# Redesigning an antibody against DUF551: which side chains suit the surface?

The target is a DUF551 domain-containing protein from Escherichia, and the binder is an antibody Fv.

Target sequence: MLQSQGNCIKDGWISCSERMPNDKQYVWCWGKSYGWTECDTFEGYYDWSRNKWWAVTDDGEEPASKVTHWMPLPEPPQEVK

Starting binder, heavy (H:) and light (L:) chains, each numbered sequentially: VH: QVQLVQSGAEVKKPGSSVKVSCKASGGTLKTRAISWVRQAPGQGLEWMGWIIMIEDKANYAQKFQGRVIITADESSNTAYMELNSLKSEDTAVYYCAKLVGMSLTSSNYSKRSQSDIWGQGTMVTVSS VL: DIVLTQTPLSLPVSLGDQASISCRSSQSVLDSNGDNNLHWYLQKPGQSPKLLIYKASNRASGVPDRFSGSGSGTDFTLKISRVEAEDLGVYFCSQTDKYWRVTFGAGTKLELK

The two are predicted to dock like this:
Amino acid sequence: MLQSQGNCIKDGWISCSERMPNDKQYVWCWGKSYGWTECDTFEGYYDWSRNKWWAVTDDGEEPASKVTHWMPLPEPPQEVK
Amino acid sequence: QVQLVQSGAEVKKPGSSVKVSCKASGGTLKTRAISWVRQAPGQGLEWMGWIIMIEDKANYAQKFQGRVIITADESSNTAYMELNSLKSEDTAVYYCAKLVGMSLTSSNYSKRSQSDIWGQGTMVTVSS
Amino acid sequence: DIVLTQTPLSLPVSLGDQASISCRSSQSVLDSNGDNNLHWYLQKPGQSPKLLIYKASNRASGVPDRFSGSGSGTDFTLKISRVEAEDLGVYFCSQTDKYWRVTFGAGTKLELK
């Protein structure tokens, strides 16, 4: 039985095996950031030149050991007029 | 560790403009809103607007709409605030800051430290 | 815009006292996720503001447990259980609305009697 509130696969997630994001495109990731033992969501990007995922944190960037799914970031909030 | 480093103090005449830079070093904040906040001597804090570098999109406080231009250069990891038509009441310390809760991703942040990052401030003095 | 009203504006204390600072907002700061987007800062002379409490009650990293925040909706309190010399300065509350617009309270100066 899965313990995560967000299952590993949900509507809107793109499998890395089907399609990867553009070089250094910031995205939501499902996977493991530095030191994580279980999958969860985090902001990250794929560096095509180094063939490597990076997680983006409030304090900087750290390596991600595994990313299986991604989706585009949402738009920032907009106030109409 | 990410730091926000601002350009140096400026002395300006009324009617002129000032442009303050804010460079993120030791990392990147391209998907975080960088806000500009000012503080006149002996007074409180006043939020001016924010920008997200990867969106190239700025949002302004109503009070400053039309006088402030907030821009960013993603390649240099630097945000800018330009204030036009300066008046003596614009004399203040101008801060750039990454404020908590202003990011494009909101889920699972309880698993990471939440923090603000503030620049050192830039004193802008407007006098004739 | 959401107006934040802090009381008191000046709070004289002796070291070791308990201190309590109120922040009231003109509108609820509770968002659709159930978070109260009200934050507390300390600014010491000549320094940038530093985050103490975020989302009403969460201590920022490195903030001693003598600081606590409480409240919901429109009425919020910052409490210092035993004031130390390093706690002196001006305390601000702030809020972030659903459009990421920010306002600050006028500040409360915590100072020695």

All structures and effects here were computed from modelled interfaces, and none was measured by experiment.

## H:p.Lys111Tyr and L:p.Tyr99His

Problem: Would you expect H:p.Lys111Tyr in CDR-H3, together with L:p.Tyr99His in CDR-L3, to help this binder engage the target?

Solution: No, the pair is predicted to hinder engagement, so the current lead stays as it is. H:Lys111 has no lasting contact with the target, while L:Tyr99 lightly touches target Pro77, Gln78 and Glu79. The model finds no reliable placement for either new side chain. One possible reason is that histidine, smaller and more polar than tyrosine, covers the proline less well.

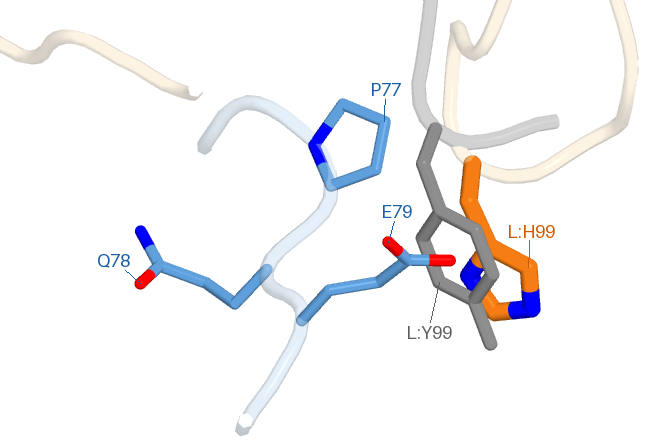
Close-up of L:p.Tyr99His, with the old side chain in gray, the new one in orange and target Pro77, Gln78 and Glu79 in blue. Dashes in these pictures mark polar contacts in a single prediction; the discussion ignores those that don't recur across predictions.

## H:p.Lys57Glu and H:p.Ser113Thr

Problem: After the H:p.Lys57Glu replacement in CDR-H2 and H:p.Ser113Thr in CDR-H3, does binding to the target go down?

Solution: Yes, it is predicted to go down, and neither replacement is kept. H:Lys57 sits loosely beside target Glu75, Pro76 and Gln78, and H:Ser113 has no stable contact. The variant's own contacts cannot be read with confidence. The likelier culprit is charge: glutamate at 57 would put a negative group near the target's negative Glu75, where lysine offered a positive one.

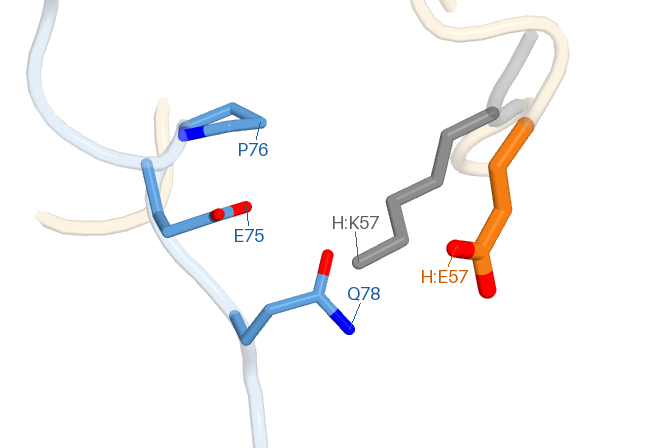
Close-up of H:p.Lys57Glu, laid onto the earlier design's pose, near target Glu75, Pro76 and Gln78.

## H:p.Glu55Asp and H:p.Thr105Pro

Problem: In short, what is the expected effect on binding of H:p.Glu55Asp in CDR-H2 combined with H:p.Thr105Pro in CDR-H3?

Solution: The pair is expected to diminish binding, and the current lead is unchanged. H:Glu55 lies against target Pro76 but close to Glu75, a like charge that aspartate would keep. H:Thr105 rests on target Trp28 and Glu43 and hydrogen-bonds to Glu43. Proline's side chain cannot form such a bond, which may explain part of the loss, though the variant has no dependable pose to confirm it.

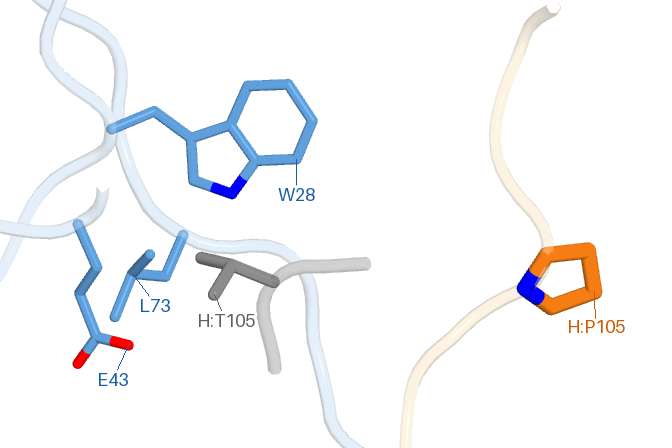
Close-up of H:p.Thr105Pro, laid onto the earlier design's pose, near target Trp28, Glu43 and Leu73.

## H:p.Lys57Ser, H:p.Leu104Asp and H:p.Lys111Tyr

Problem: Is a variant carrying H:p.Lys57Ser in CDR-H2, with H:p.Leu104Asp and H:p.Lys111Tyr in CDR-H3, worth pursuing for binding?

Solution: No, it is predicted to bind worse, and all three replacements are dropped. H:Leu104 nestles against target Leu73 and Pro76, H:Lys57 skims Glu75, Pro76 and Gln78, and H:Lys111 touches nothing steadily. The new contacts remain unresolved. A plausible reason is that aspartate brings a charge to a greasy patch, although the three changes cannot be separated.

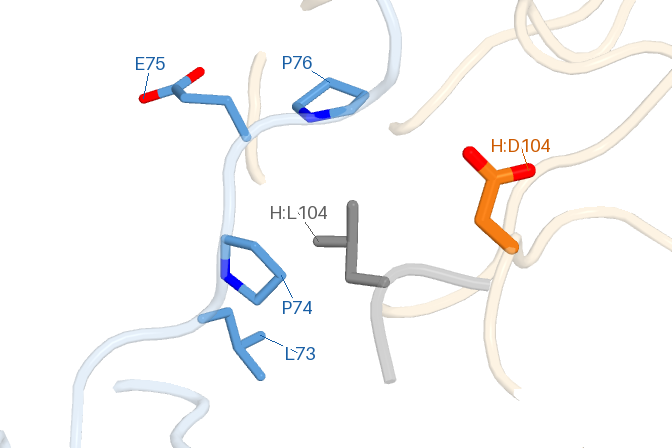
Close-up of H:p.Leu104Asp, laid onto the earlier design's pose, near target Leu73, Pro74, Glu75 and Pro76.

## H:p.Ile117Tyr and L:p.Tyr99Arg

Problem: Would you expect H:p.Ile117Tyr, late in CDR-H3, and L:p.Tyr99Arg in CDR-L3 to help the binder engage the target?

Solution: No, together they are predicted to hinder it, and the current lead stands. H:Ile117 makes only slight contact with target Asp58, and L:Tyr99 only slight contact with Pro77, Gln78 and Glu79. Arginine might have been expected to suit negative Glu79, so charge alone does not account for this result. With no trustworthy pose for the variant, the contacts leave it unexplained.

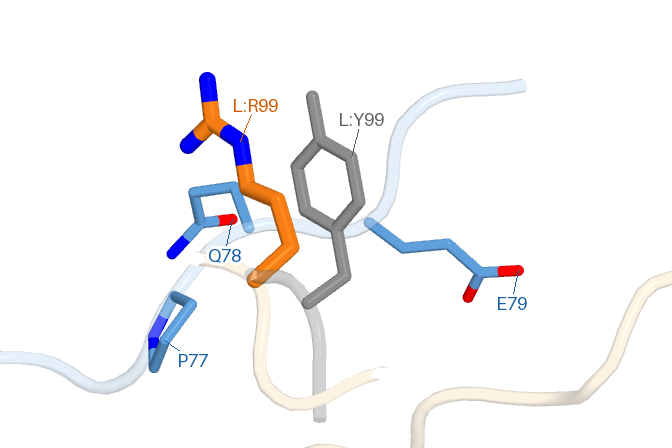
Close-up of L:p.Tyr99Arg near target Pro77, Gln78 and Glu79.

## H:p.Arg32His and H:p.Leu104Phe

Problem: With H:p.Arg32His in CDR-H1 and H:p.Leu104Phe in CDR-H3, is binding to the target going down?

Solution: Yes, a drop is predicted, and neither replacement moves forward. H:Arg32 forms salt bridges with target Glu43 and Asp58, while H:Leu104 covers Leu73 and Pro76. How the new side chains sit is uncertain. Histidine is usually uncharged at neutral pH, so a weaker match to two acidic residues is a reasonable suspicion. The part played by phenylalanine cannot be told apart.

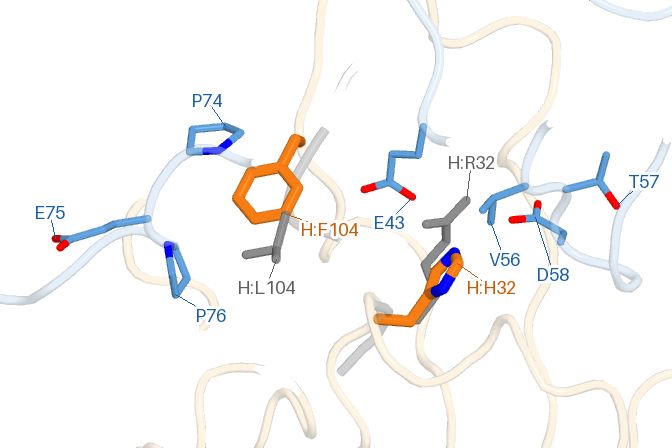
Close-up of H:p.Arg32His and H:p.Leu104Phe, with target residues including Glu43, Asp58, Pro74 and Pro76.

## H:p.Leu29Gln and H:p.Arg32Leu

Problem: Briefly, what should H:p.Leu29Gln and H:p.Arg32Leu, both in CDR-H1, do to binding?

Solution: They are expected to diminish it, so the current lead keeps both original residues. H:Leu29 has no steady partner on the target, whereas H:Arg32 bridges the acidic pair Glu43 and Asp58. Leucine has no charge to offer them, which probably contributes to the poorer result. The variant's pose is too uncertain to show what replaces those contacts.

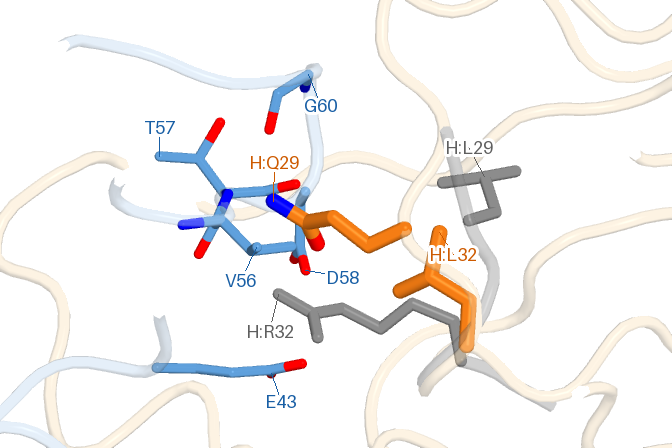
Close-up of H:p.Arg32Leu and H:p.Leu29Gln, laid onto the earlier design's pose, with target residues including Glu43, Val56 and Asp58.

## H:p.Lys111Thr and H:p.Arg112Glu

Problem: Is the variant with neighbouring CDR-H3 replacements H:p.Lys111Thr and H:p.Arg112Glu worth pursuing for binding?

Solution: No, it is predicted to bind worse, and both are set aside. H:Arg112 hydrogen-bonds to target Ser33 and forms a salt bridge with Glu62. H:Lys111 again has no firm contact. Glutamate would face Glu62 with a like charge, a probable reason for the decline, even though no settled pose shows it directly.

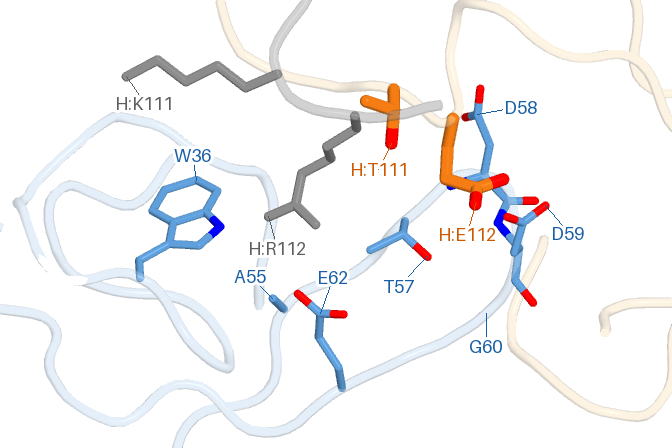
Close-up of H:p.Arg112Glu and H:p.Lys111Thr, laid onto the earlier design's pose, with target residues including Trp36, Asp58 and Glu62.

## H:p.Glu55Phe and H:p.Asn108Ser

Problem: Would you expect H:p.Glu55Phe in CDR-H2 and H:p.Asn108Ser in CDR-H3 to help the binder engage the target?

Solution: Yes, the pair is predicted to help, and both replacements join the current lead. H:Glu55 had a like charge near target Glu75; H:Phe55 instead spreads over Pro74, Glu75 and Pro76. L:Trp100 also gains contact with Pro76. At 108, asparagine's hydrogen bonds to Asp40 and Thr41 give way to a light touch on Thr41. The gain may come from swapping an unfavorable charge for an aromatic surface beside prolines.

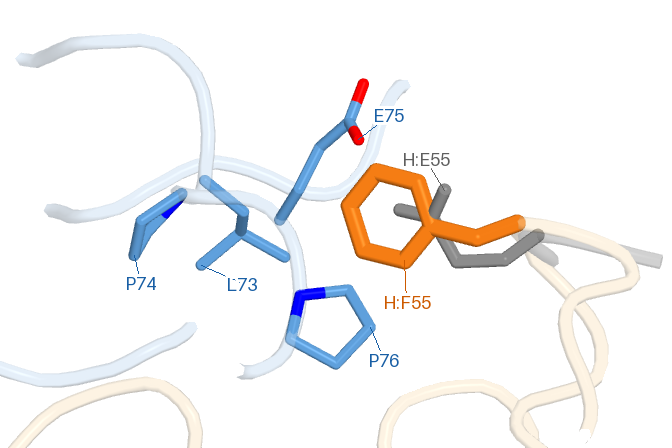
Close-up of H:p.Glu55Phe near target Leu73, Pro74, Glu75 and Pro76.

## H:p.Ser106Thr and L:p.Arg101Thr

Problem: After H:p.Ser106Thr in CDR-H3 and L:p.Arg101Thr in CDR-L3, does binding to the target go down?

Solution: Yes, it is predicted to fall, and the current lead is retained. H:Ser106 only grazed target Trp28; H:Thr106 makes a hydrogen bond to Thr41 through its own backbone. On the light chain, L:Arg101 loses its salt bridge with Glu79, and L:Tyr99 no longer rests on Gln78 or Glu79. Losing arginine's positive charge probably outweighs the new bond.

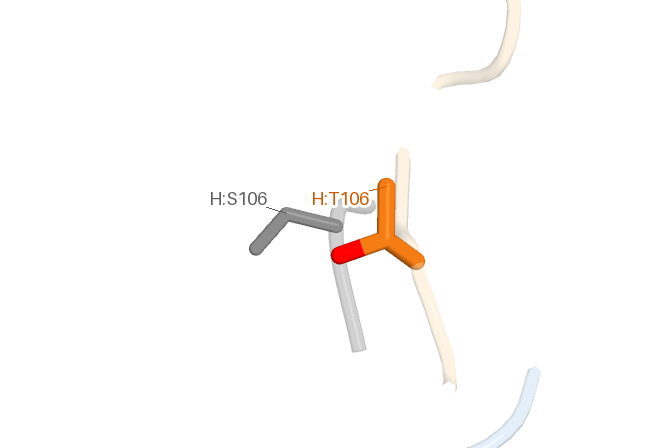
Close-up of H:p.Ser106Thr, with no target residue close enough to be drawn.

## H:p.Leu104Trp and H:p.Ser113Lys

Problem: A short answer, please: what is the expected effect on binding of H:p.Leu104Trp and H:p.Ser113Lys, both in CDR-H3?

Solution: They are expected to enhance binding, and both enter the current lead. H:Leu104 lay on target Pro76; H:Trp104 reaches Trp28 and Pro74 instead. H:Lys113, replacing a serine without steady contact, now lightly meets Asp58. Nearby, H:Ser106 gains a hydrogen bond to Thr41's backbone while H:Ser107 loses one. Tryptophan's large aromatic surface is a likely contributor, but the two replacements were not tested apart.

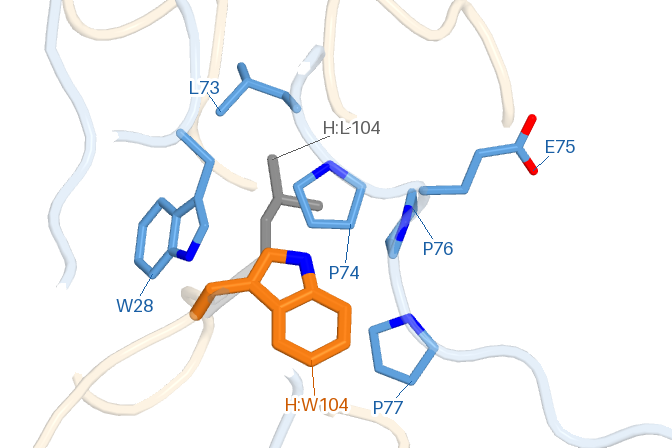
Close-up of H:p.Leu104Trp, with target residues including Trp28, Pro74 and Pro76.

## H:p.Trp104Arg and H:p.Ile117His

Problem: Is the variant with H:p.Trp104Arg and H:p.Ile117His, again both in CDR-H3, worth pursuing for binding?

Solution: Yes, it is predicted to bind better, and both replacements are carried forward. H:Arg104 keeps tryptophan's contacts with target Trp28 and Pro74 and adds a hydrogen bond to Pro74's backbone. H:Ile117 had no steady contact, while H:His117 hydrogen-bonds to Asp59 and to the backbone of Asp58. The improvement plausibly reflects polar groups finding partners that tryptophan and isoleucine left unused.

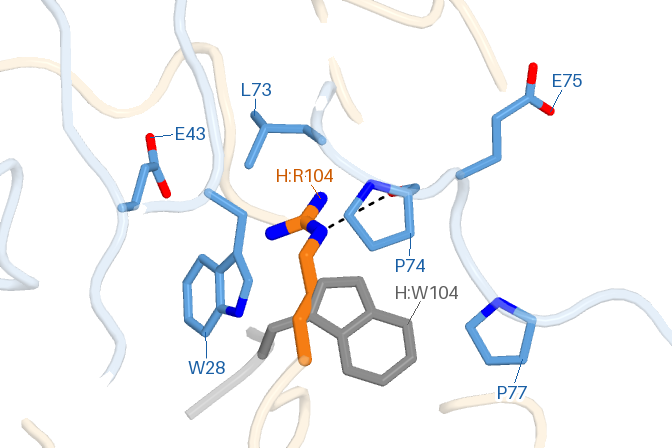
Close-up of H:p.Trp104Arg, with target residues including Trp28, Leu73 and Pro74.

## L:p.Tyr99Ile and L:p.Trp100Tyr

Problem: Would you expect the adjacent CDR-L3 replacements L:p.Tyr99Ile and L:p.Trp100Tyr to help the binder engage the target?

Solution: No, they are predicted to hinder engagement severely, and the current lead keeps its original pair. L:Tyr99 touches target Pro77, Gln78 and Glu79, but L:Ile99 keeps only Glu79. L:Trp100 covers Pro76 and Pro77, but L:Tyr100 keeps only Pro77. The shrinking aromatic surface over the prolines is the likely problem, with the blame shared between two positions.

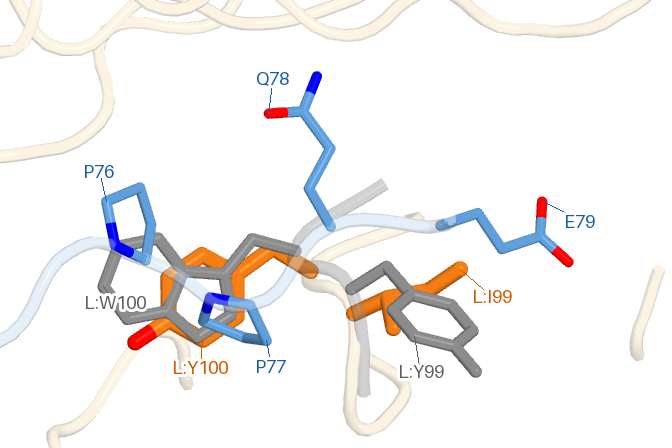
Close-up of L:p.Tyr99Ile and L:p.Trp100Tyr near target Pro76, Pro77, Gln78 and Glu79.

## H:p.Phe55Pro, H:p.Thr105Gly and H:p.Tyr109Lys

Problem: With H:p.Phe55Pro in CDR-H2, and H:p.Thr105Gly and H:p.Tyr109Lys in CDR-H3, is binding to the target going down?

Solution: No, it is predicted to go up instead, and all three become part of the current lead. H:Pro55 keeps only Pro76 of phenylalanine's four target neighbors, and H:Lys57 loses a salt bridge with Glu75. Position 105 makes slight contact before and after. H:Lys109, where tyrosine had no steady contact, lies against Asp40 and hydrogen-bonds to it through its backbone. Lysine's charge beside this aspartate may help offset the losses.

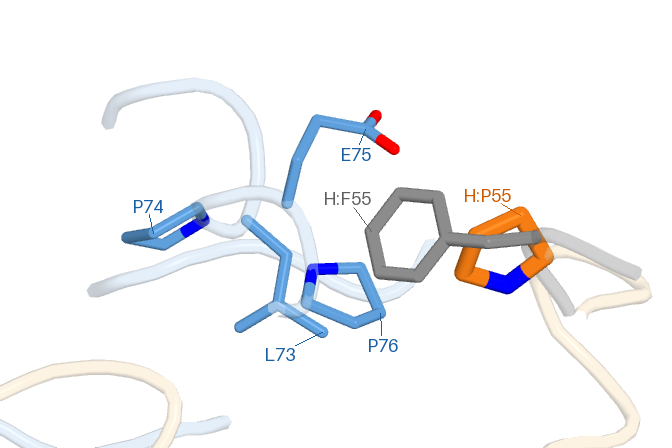
Close-up of H:p.Phe55Pro near target Leu73, Pro74, Glu75 and Pro76.

## H:p.Gly27Asn and H:p.Gly105Asp

Problem: In brief, what is the expected effect on binding of H:p.Gly27Asn in CDR-H1 and H:p.Gly105Asp in CDR-H3?

Solution: They are expected to have practically no effect, so the current lead keeps both glycines. H:Asn27 gains a faint contact with target Tyr26, and H:Asp105 lies more fully against Trp28. H:Lys57 also picks up a hydrogen bond to Pro77's backbone, but H:Ser108 loses one to Asp40. These small gains and losses may simply cancel.

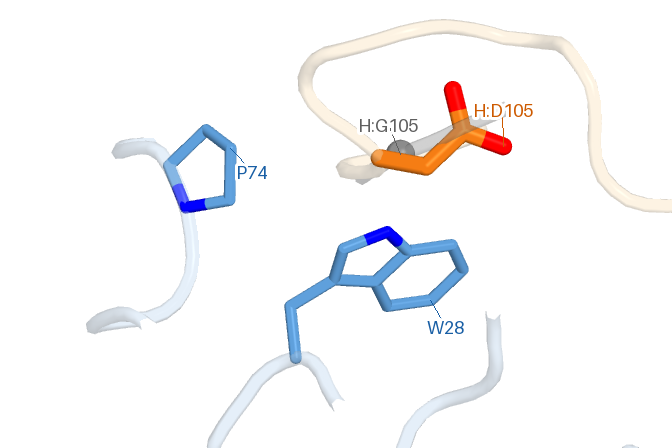
Close-up of H:p.Gly105Asp near target Trp28 and Pro74.

## H:p.Arg104Leu and H:p.Gln114Tyr

Problem: Is the variant with H:p.Arg104Leu and H:p.Gln114Tyr in CDR-H3 worth pursuing for binding?

Solution: No, it is predicted to bind much worse, and neither replacement is accepted. H:Leu104 still lies on target Leu73 and Pro76 but lacks arginine's hydrogen bond to Pro74's backbone. Position 114 only skims Asp58 in both versions, while H:Ser115 loses its backbone hydrogen bond to Asp58. Leucine's inability to hydrogen-bond is a likely factor, but the size of the drop is not fully explained.

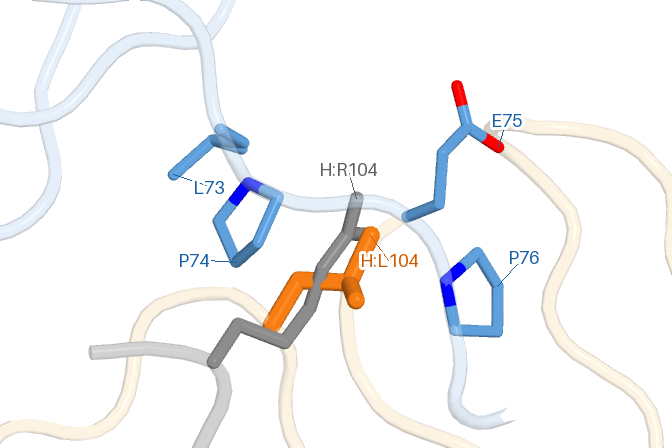
Close-up of H:p.Arg104Leu near target Leu73, Pro74, Glu75 and Pro76.

## The final design

The best design is the lead that emerged from the H:p.Phe55Pro step, predicted to be far better than the start.

Final binder: VH: QVQLVQSGAEVKKPGSSVKVSCKASGGTLKTRAISWVRQAPGQGLEWMGWIIMIPDKANYAQKFQGRVIITADESSNTAYMELNSLKSEDTAVYYCAKLVGMSRGSSSKSKRKQSDHWGQGTMVTVSS VL: DIVLTQTPLSLPVSLGDQASISCRSSQSVLDSNGDNNLHWYLQKPGQSPKLLIYKASNRASGVPDRFSGSGSGTDFTLKISRVEAEDLGVYFCSQTDKYWRVTFGAGTKLELK

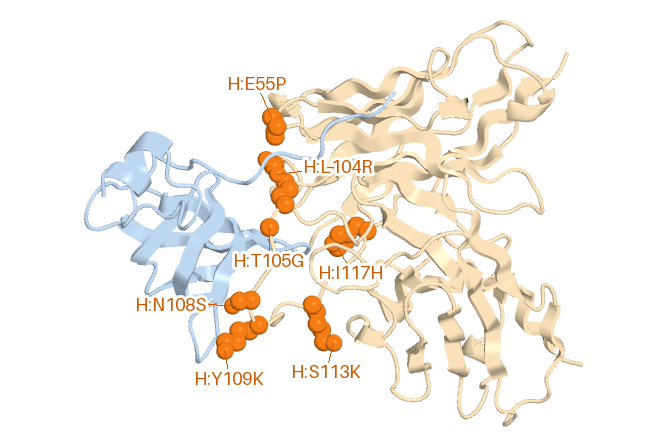
The whole final complex, with the target in pale blue, the binder in pale orange and the side chains that differ from the start as orange spheres.

## What this target wants from a binder

The predictions favor a binder that answers the target's acidic residues with positive charge. H:Arg32 meets Glu43 and Asp58, H:Lys98 meets Asp58, and H:Arg112 meets Glu62. Replacements at 32 and 112 fared worse, always alongside another change. L:Arg101 near Glu79 also seems worth keeping, and negative side chains near Glu75 or Glu62 are best avoided.

The proline-rich stretch, Pro74 to Pro77, favors aromatic light-chain residues: L:Tyr99 and L:Trp100. Nearby, H:Pro55 covers Pro76. Phenylalanine also served at 55, whereas the two acidic residues there belonged to weaker designs.

Position H:104 favors a side chain that can both cover this surface and hydrogen-bond. Arginine does so in the final design; tryptophan was an improvement on leucine, but aspartate and phenylalanine came with losses. At H:117, histidine supplies polar contacts to Asp58 and Asp59, while tyrosine appeared in a weaker pair.

Around Asp40, H:Ser107, H:Ser108 and H:Lys109 form a polar cluster worth preserving. H:105 looks more tolerant, since glycine and aspartate performed alike there, though proline appeared in a losing pair. Because every step combined replacements, these are preferences to test, not settled rules.